# Mutating a nanobody against a Trm112 family protein

The target is a Trm112 family protein from Xanthomonadales. The site of interest combines a helical stretch near its N-terminus with neighbouring loops.

Target sequence: MLNPQLLDILCCPTSKVPLRLLRADELAAVNHALAQQAGDGSTPPAWEAGLVTRDRRTLYRIDAGIPVLLVDAALAVADIARFPEA

Starting nanobody: QVKLQESGGGLVQPGGSLRLSCASSVPVSSLMFIGWYRQAPGKQRELVAGINDVGITKYADSVKGRFTISRDDAKNTVFLQMNSLTTEDTAVYYCNALRLPDGDLLQYWGQGTQVTVSS

All structures and outcomes here come from computation, not experiment. Numbering is sequential along each chain, with no antibody scheme applied. Every mutation is in the binder, and each mutant is compared with the baseline, the best design so far.

## 1. D53S

Q: Asp53 lies in CDR2 of the starting design, which has no reliable pose on the target. Is D53S predicted to be a weaker or stronger partner?

A: Weaker, it appears. The mutant also lacks a reliable pose, so contacts cannot explain the loss.

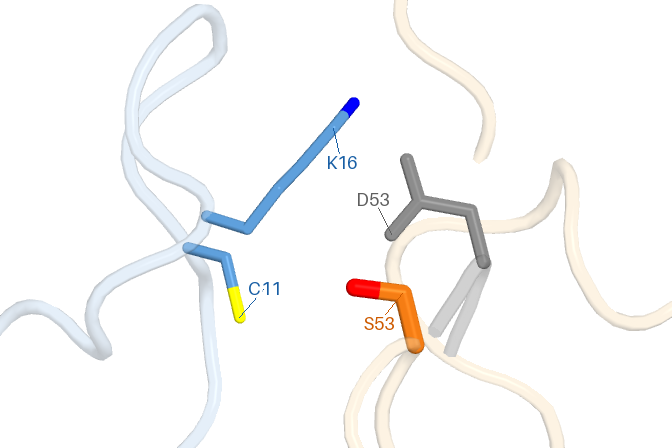
D53S near target Cys11 and Lys16, with the old side chain gray, the new one orange and target residues blue. The close-ups each come from a single predicted structure, whose polar contacts are dashed; the description keeps to bonds found in a majority of the models.

## 2. V54E

Q: Val54, also in CDR2, has no assignable contacts yet. Does predicted binding rise after V54E?

A: No, it falls. Glutamate replaces a hydrophobic side chain with a charged one, but the placement remains too uncertain to say why that hurts.

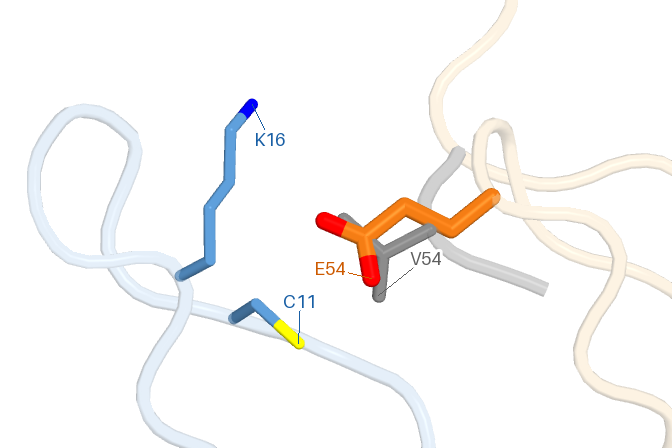
V54E near target Cys11 and Lys16.

## 3. D102R

Q: Asp102, in CDR3, likewise has no known partner. Does D102R leave modelled binding better or worse?

A: Better, and this mutant becomes the baseline. A pose emerges in which Arg102 only grazes target Leu70. So faint a contact explains little, though the charge reversal may help.

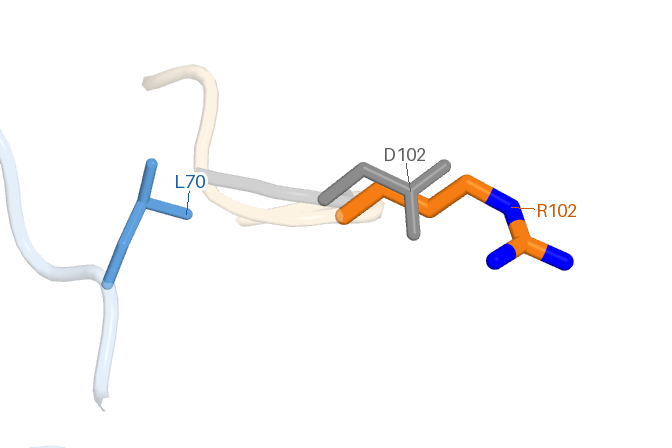
D102R near target Leu70.

## 4. D53I/L100R

Q: Asp53 forms a salt bridge with target Lys16, and CDR3's Leu100 rests against target Leu69. Which word fits the predicted binding of D53I/L100R, stronger or weaker?

A: Much weaker, with no dependable pose. Removing a charge pair and putting a charge against leucine could each be costly.

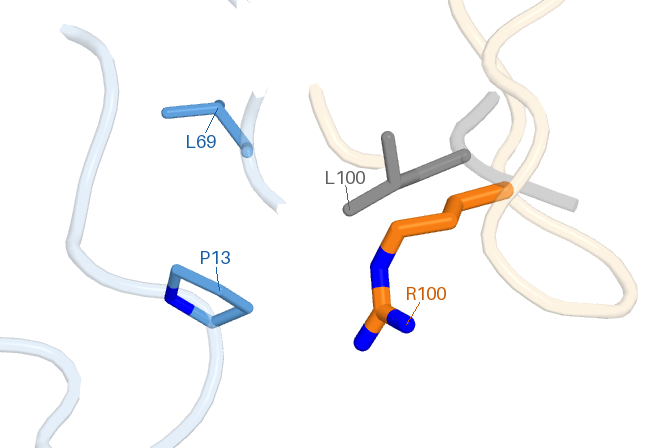
L100R near target Pro13 and Leu69, with the mutant laid onto the baseline's pose.

## 5. D53Q/K58T

Q: Asp53 pairs with target Lys16. CDR2's Lys58 forms a salt bridge with target Asp8, lies against target Gln5 and hydrogen-bonds to its backbone. Does D53Q/K58T retain, exceed or fall short of the baseline's predicted binding?

A: It falls far short, and the pose becomes uncertain. Neither neutral replacement can form a salt bridge, but their effects cannot be separated here.

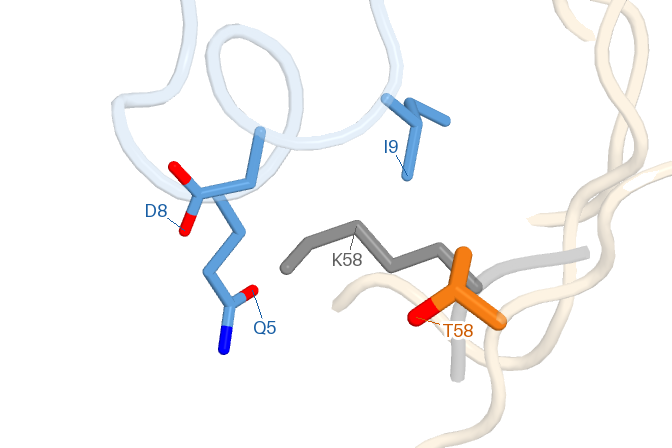
K58T near target Gln5, Asp8 and Ile9.

## 6. L98V/G103D

Q: In CDR3, Leu98 packs against target Leu2, while Gly103 brushes target Leu69 and Leu70. Is L98V/G103D a weaker or stronger partner in the model?

A: Far weaker, it appears, with no trustworthy placement. Valine may be too short, or aspartate may suit its hydrophobic neighbours poorly.

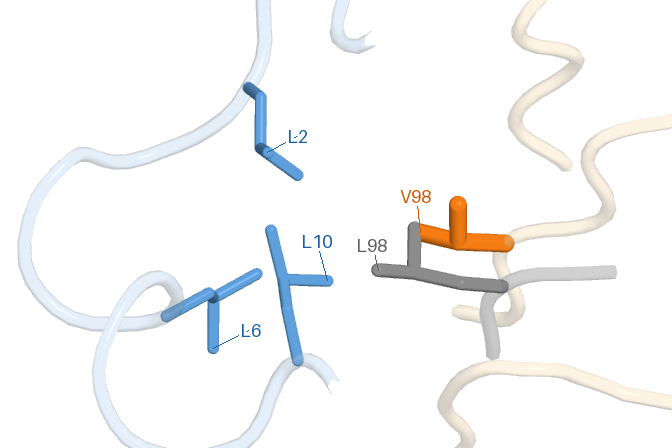
L98V near target Leu2, Leu6 and Leu10.

## 7. G50M

Q: Gly50, in CDR2, hardly reaches target Ile9. Does computed binding rise after G50M?

A: Yes, it rises sharply, giving a new baseline. Met50 packs against target Leu6, probably filling space that glycine leaves empty. Binder Phe33, Leu47 and Ile56 gain contacts with target Leu10, Gln5 and Ile9, respectively, while binder Met32, Asn52 and Leu98 lose some packing.

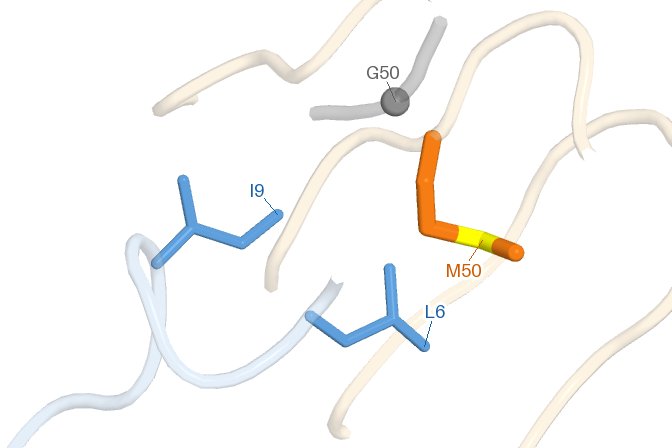
G50M near target Leu6 and Ile9.

## 8. T57M

Q: CDR2's Thr57 only skims target Ile9. Does T57M leave predicted binding better or worse?

A: Neither; it looks about equal, and the baseline stays. Met57 skims the same residue, so the extra length apparently finds nothing to fill.

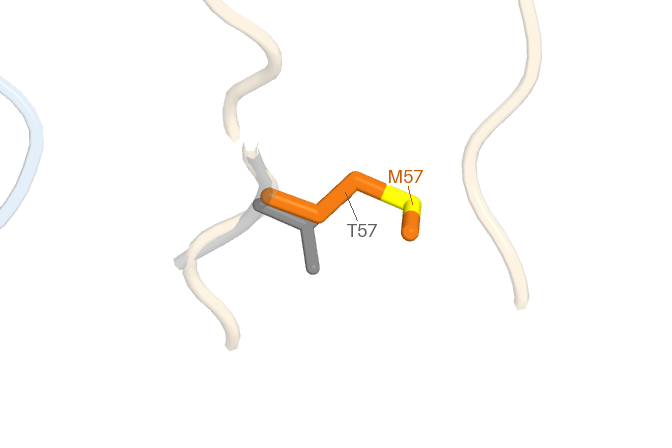
T57M, with no target residue close enough to be drawn.

## 9. L98F/G103V

Q: Leu98 lightly touches target Leu2 and Leu6, and Gly103 sits loosely beside target Ile66, Pro67, Val68 and Leu70. Is the predicted binding of L98F/G103V stronger or weaker?

A: Weaker. Phe98 packs against both Leu2 and Leu6, yet Val103 makes only glancing contacts. Branched valine may hinder a loop shape that glycine allows, although neither mutation is isolated.

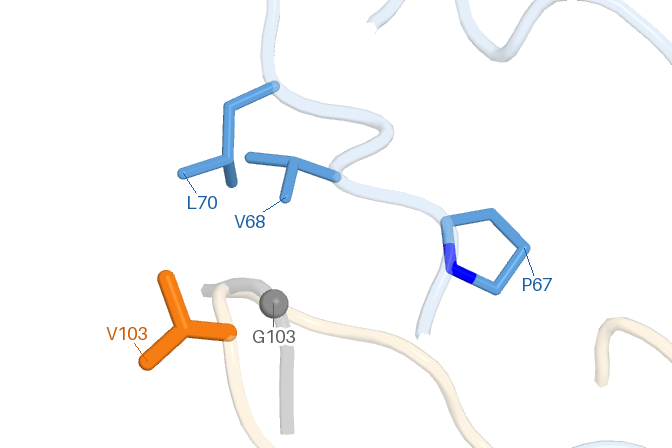
G103V near target Pro67, Val68 and Leu70.

## 10. F33Y/N52L

Q: CDR1's Phe33 packs against target Leu6, Ile9 and Leu10, and CDR2's Asn52 hydrogen-bonds to the backbone of target Ile9. Does F33Y/N52L retain, exceed or fall short of the baseline's modelled binding?

A: It falls far short, leaving no reliable pose. Leucine's side chain cannot make that hydrogen bond, and tyrosine brings a hydroxyl into a hydrophobic cluster. Either could matter.

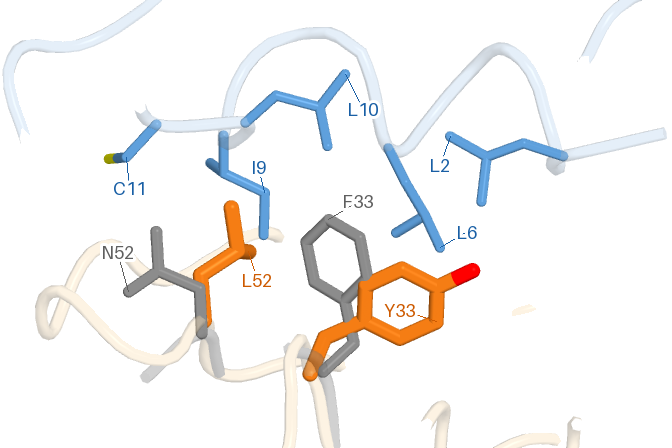
F33Y/N52L near target Leu2, Leu6, Ile9, Leu10 and Cys11, with the mutant laid onto the baseline's pose.

## 11. P101R/D104Y

Q: In CDR3, Pro101 makes no lasting target contact, and Asp104 just reaches target Ile66. Is P101R/D104Y predicted to be a weaker or stronger partner?

A: Stronger, it appears, and both mutations join the baseline. Tyr104 packs against target Ile66 and Val68, while Arg101 finds no steady partner. Binder Met32 and Leu100 gain target Pro13, Leu100 also gains target Leu69, and binder Leu105 loses target Met1 and Ile66. An aromatic ring plausibly suits this hydrophobic loop better than aspartate, but Arg101 may contribute by reshaping CDR3.

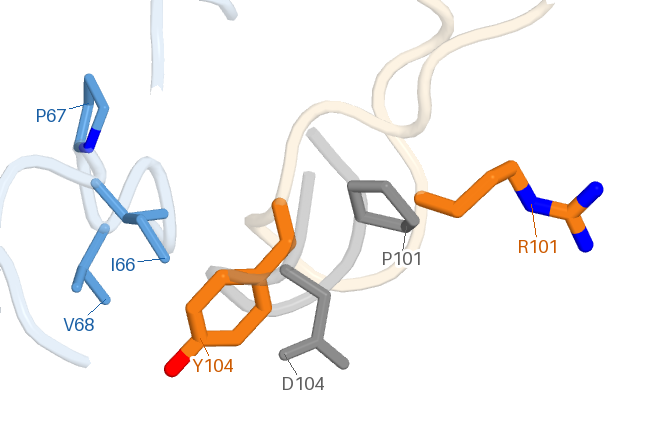
P101R/D104Y near target Ile66, Pro67 and Val68.

## 12. N52Y

Q: Asn52 still hydrogen-bonds to the backbone of target Ile9. Does predicted binding rise after N52Y?

A: No, it falls steeply, and no clear pose remains. Tyrosine is probably too large to reproduce the compact amide's bond.

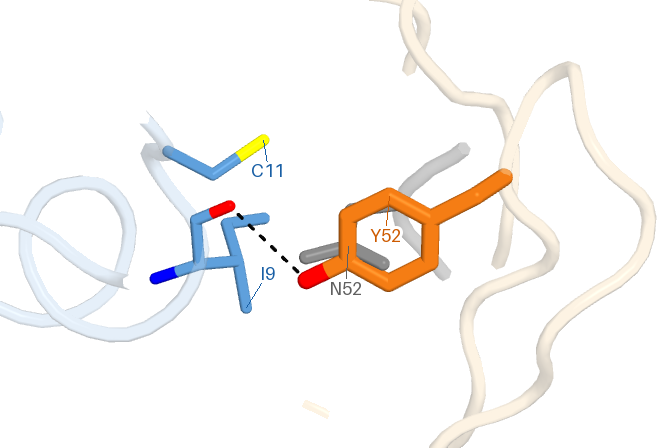
N52Y near target Ile9 and Cys11.

## 13. M50L

Q: Met50 now lies against target Leu6 and Ile9. Does M50L leave computed binding better or worse?

A: Much worse, with no dependable placement. Both residues are hydrophobic, so shape probably matters: slender, flexible methionine may fit where branched leucine cannot.

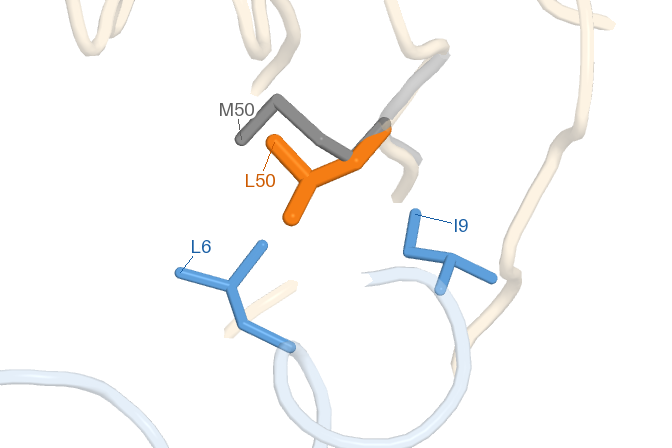
M50L near target Leu6 and Ile9.

## 14. F33Y

Q: Phe33 sits against target Leu6, Ile9 and Leu10. With F33Y alone, is predicted binding stronger or weaker?

A: Much weaker. Tyr33 keeps the same partners, but nearby contacts shift: binder Met32 trades target Pro13 for Leu10, and binder Val54 and Ile56 lose their packing, despite gains at Asn52 and Lys58. Burying the hydroxyl is the likely cost, and this may also account for mutant 10.

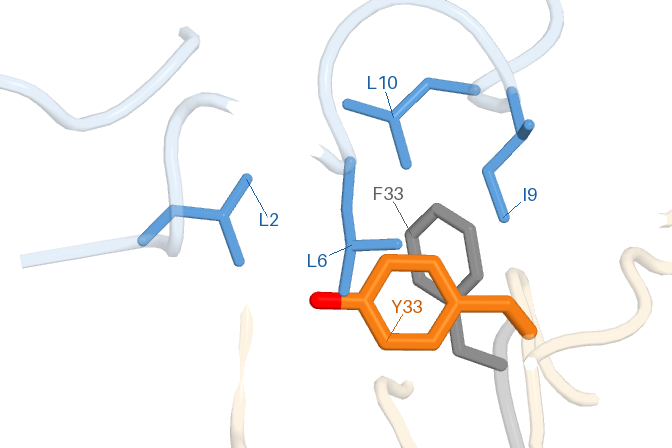
F33Y near target Leu2, Leu6, Ile9 and Leu10.

## 15. K58T

Q: Lys58 packs against target Gln5 and Ile9 and pairs with target Asp8. Does K58T alone retain, exceed or fall short of the baseline's predicted binding?

A: It roughly retains it, and the baseline stays. Thr58 keeps the Ile9 contact and hydrogen-bonds to target Gln5, as does the backbone of binder Tyr59. These bonds may offset the lost salt bridge and other lost contacts. This casts suspicion on D53Q in mutant 5, although that baseline was different.

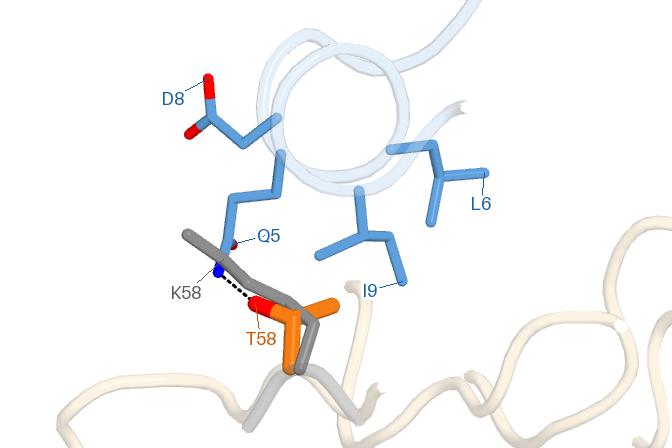
K58T near target Gln5, Leu6, Asp8 and Ile9.

## 16. G103F

Q: Gly103 now makes a backbone-to-backbone hydrogen bond with target Leu69. Is G103F a weaker or stronger partner in the model?

A: Weaker, it appears. The bond disappears and Phe103 only brushes target Ile66. Binder Arg102 gains a salt bridge with target Asp72, but binder Met32 and Leu100 leave target Pro13, and binder Tyr104 leaves target Ile66. As with aspartate and valine, a side chain here may prevent the loop's close approach.

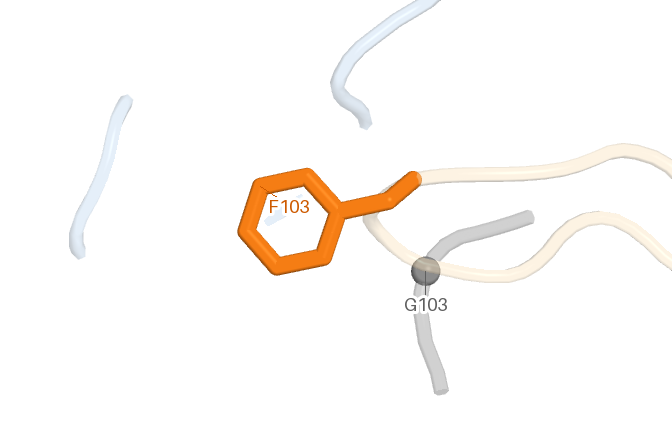
G103F, with the old binder laid onto the new pose and no target residue close enough to be drawn.

## 17. L100V

Q: Leu100 packs against target Pro13 and Leu69. Does predicted binding rise after L100V?

A: No, it falls sharply. Val100 scarcely reaches Leu69, and binder Tyr104 loses target Ile66 and Val68. Leucine's extra reach probably helps seat CDR3.

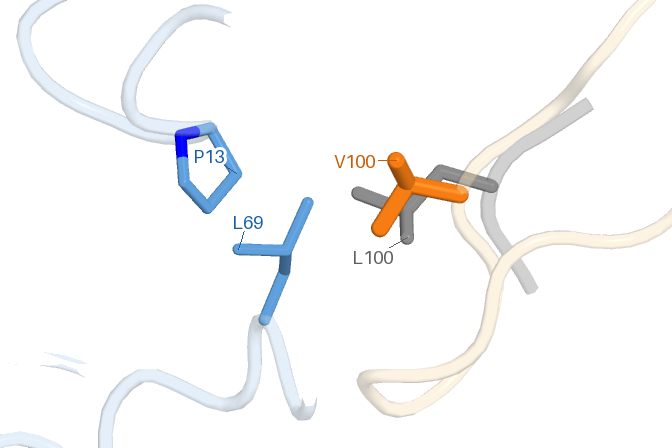
L100V near target Pro13 and Leu69.

## The best design

Mutant 11 is the best overall, carrying G50M/P101R/D102R/D104Y. It is predicted to bind far better than the start, with moderate confidence in the interface.

Final sequence: QVKLQESGGGLVQPGGSLRLSCASSVPVSSLMFIGWYRQAPGKQRELVAMINDVGITKYADSVKGRFTISRDDAKNTVFLQMNSLTTEDTAVYYCNALRLRRGYLLQYWGQGTQVTVSS

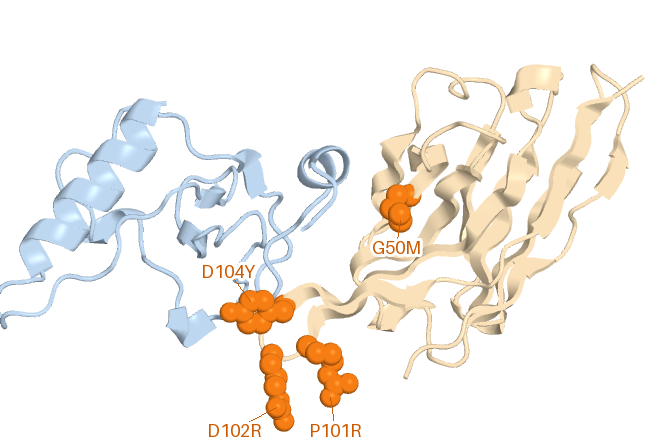
The final complex, with the target pale blue, the binder pale orange and side chains that differ from the start as orange spheres.

## What this target wants

The predictions favor closely fitted hydrophobic side chains on two target patches. Target Leu6, Ile9 and Leu10 take binder Phe33 and Met50, supported by Leu47 and Ile56. Target Pro13, Ile66, Val68 and Leu69 take binder Met32, Leu100 and Tyr104.

They also favor a compact amide at binder position 52 and glycine at 103, both bonding to target backbone, and probably an acid at 53 facing target Lys16. Arginine is favored over aspartate at 102 for unclear reasons, while 57 and 58 tolerate the swaps tried.

The modelled results argue against a hydroxyl at binder position 33, leucine's branching at 50, bulk at 52 or 103, and a shorter side chain at 100.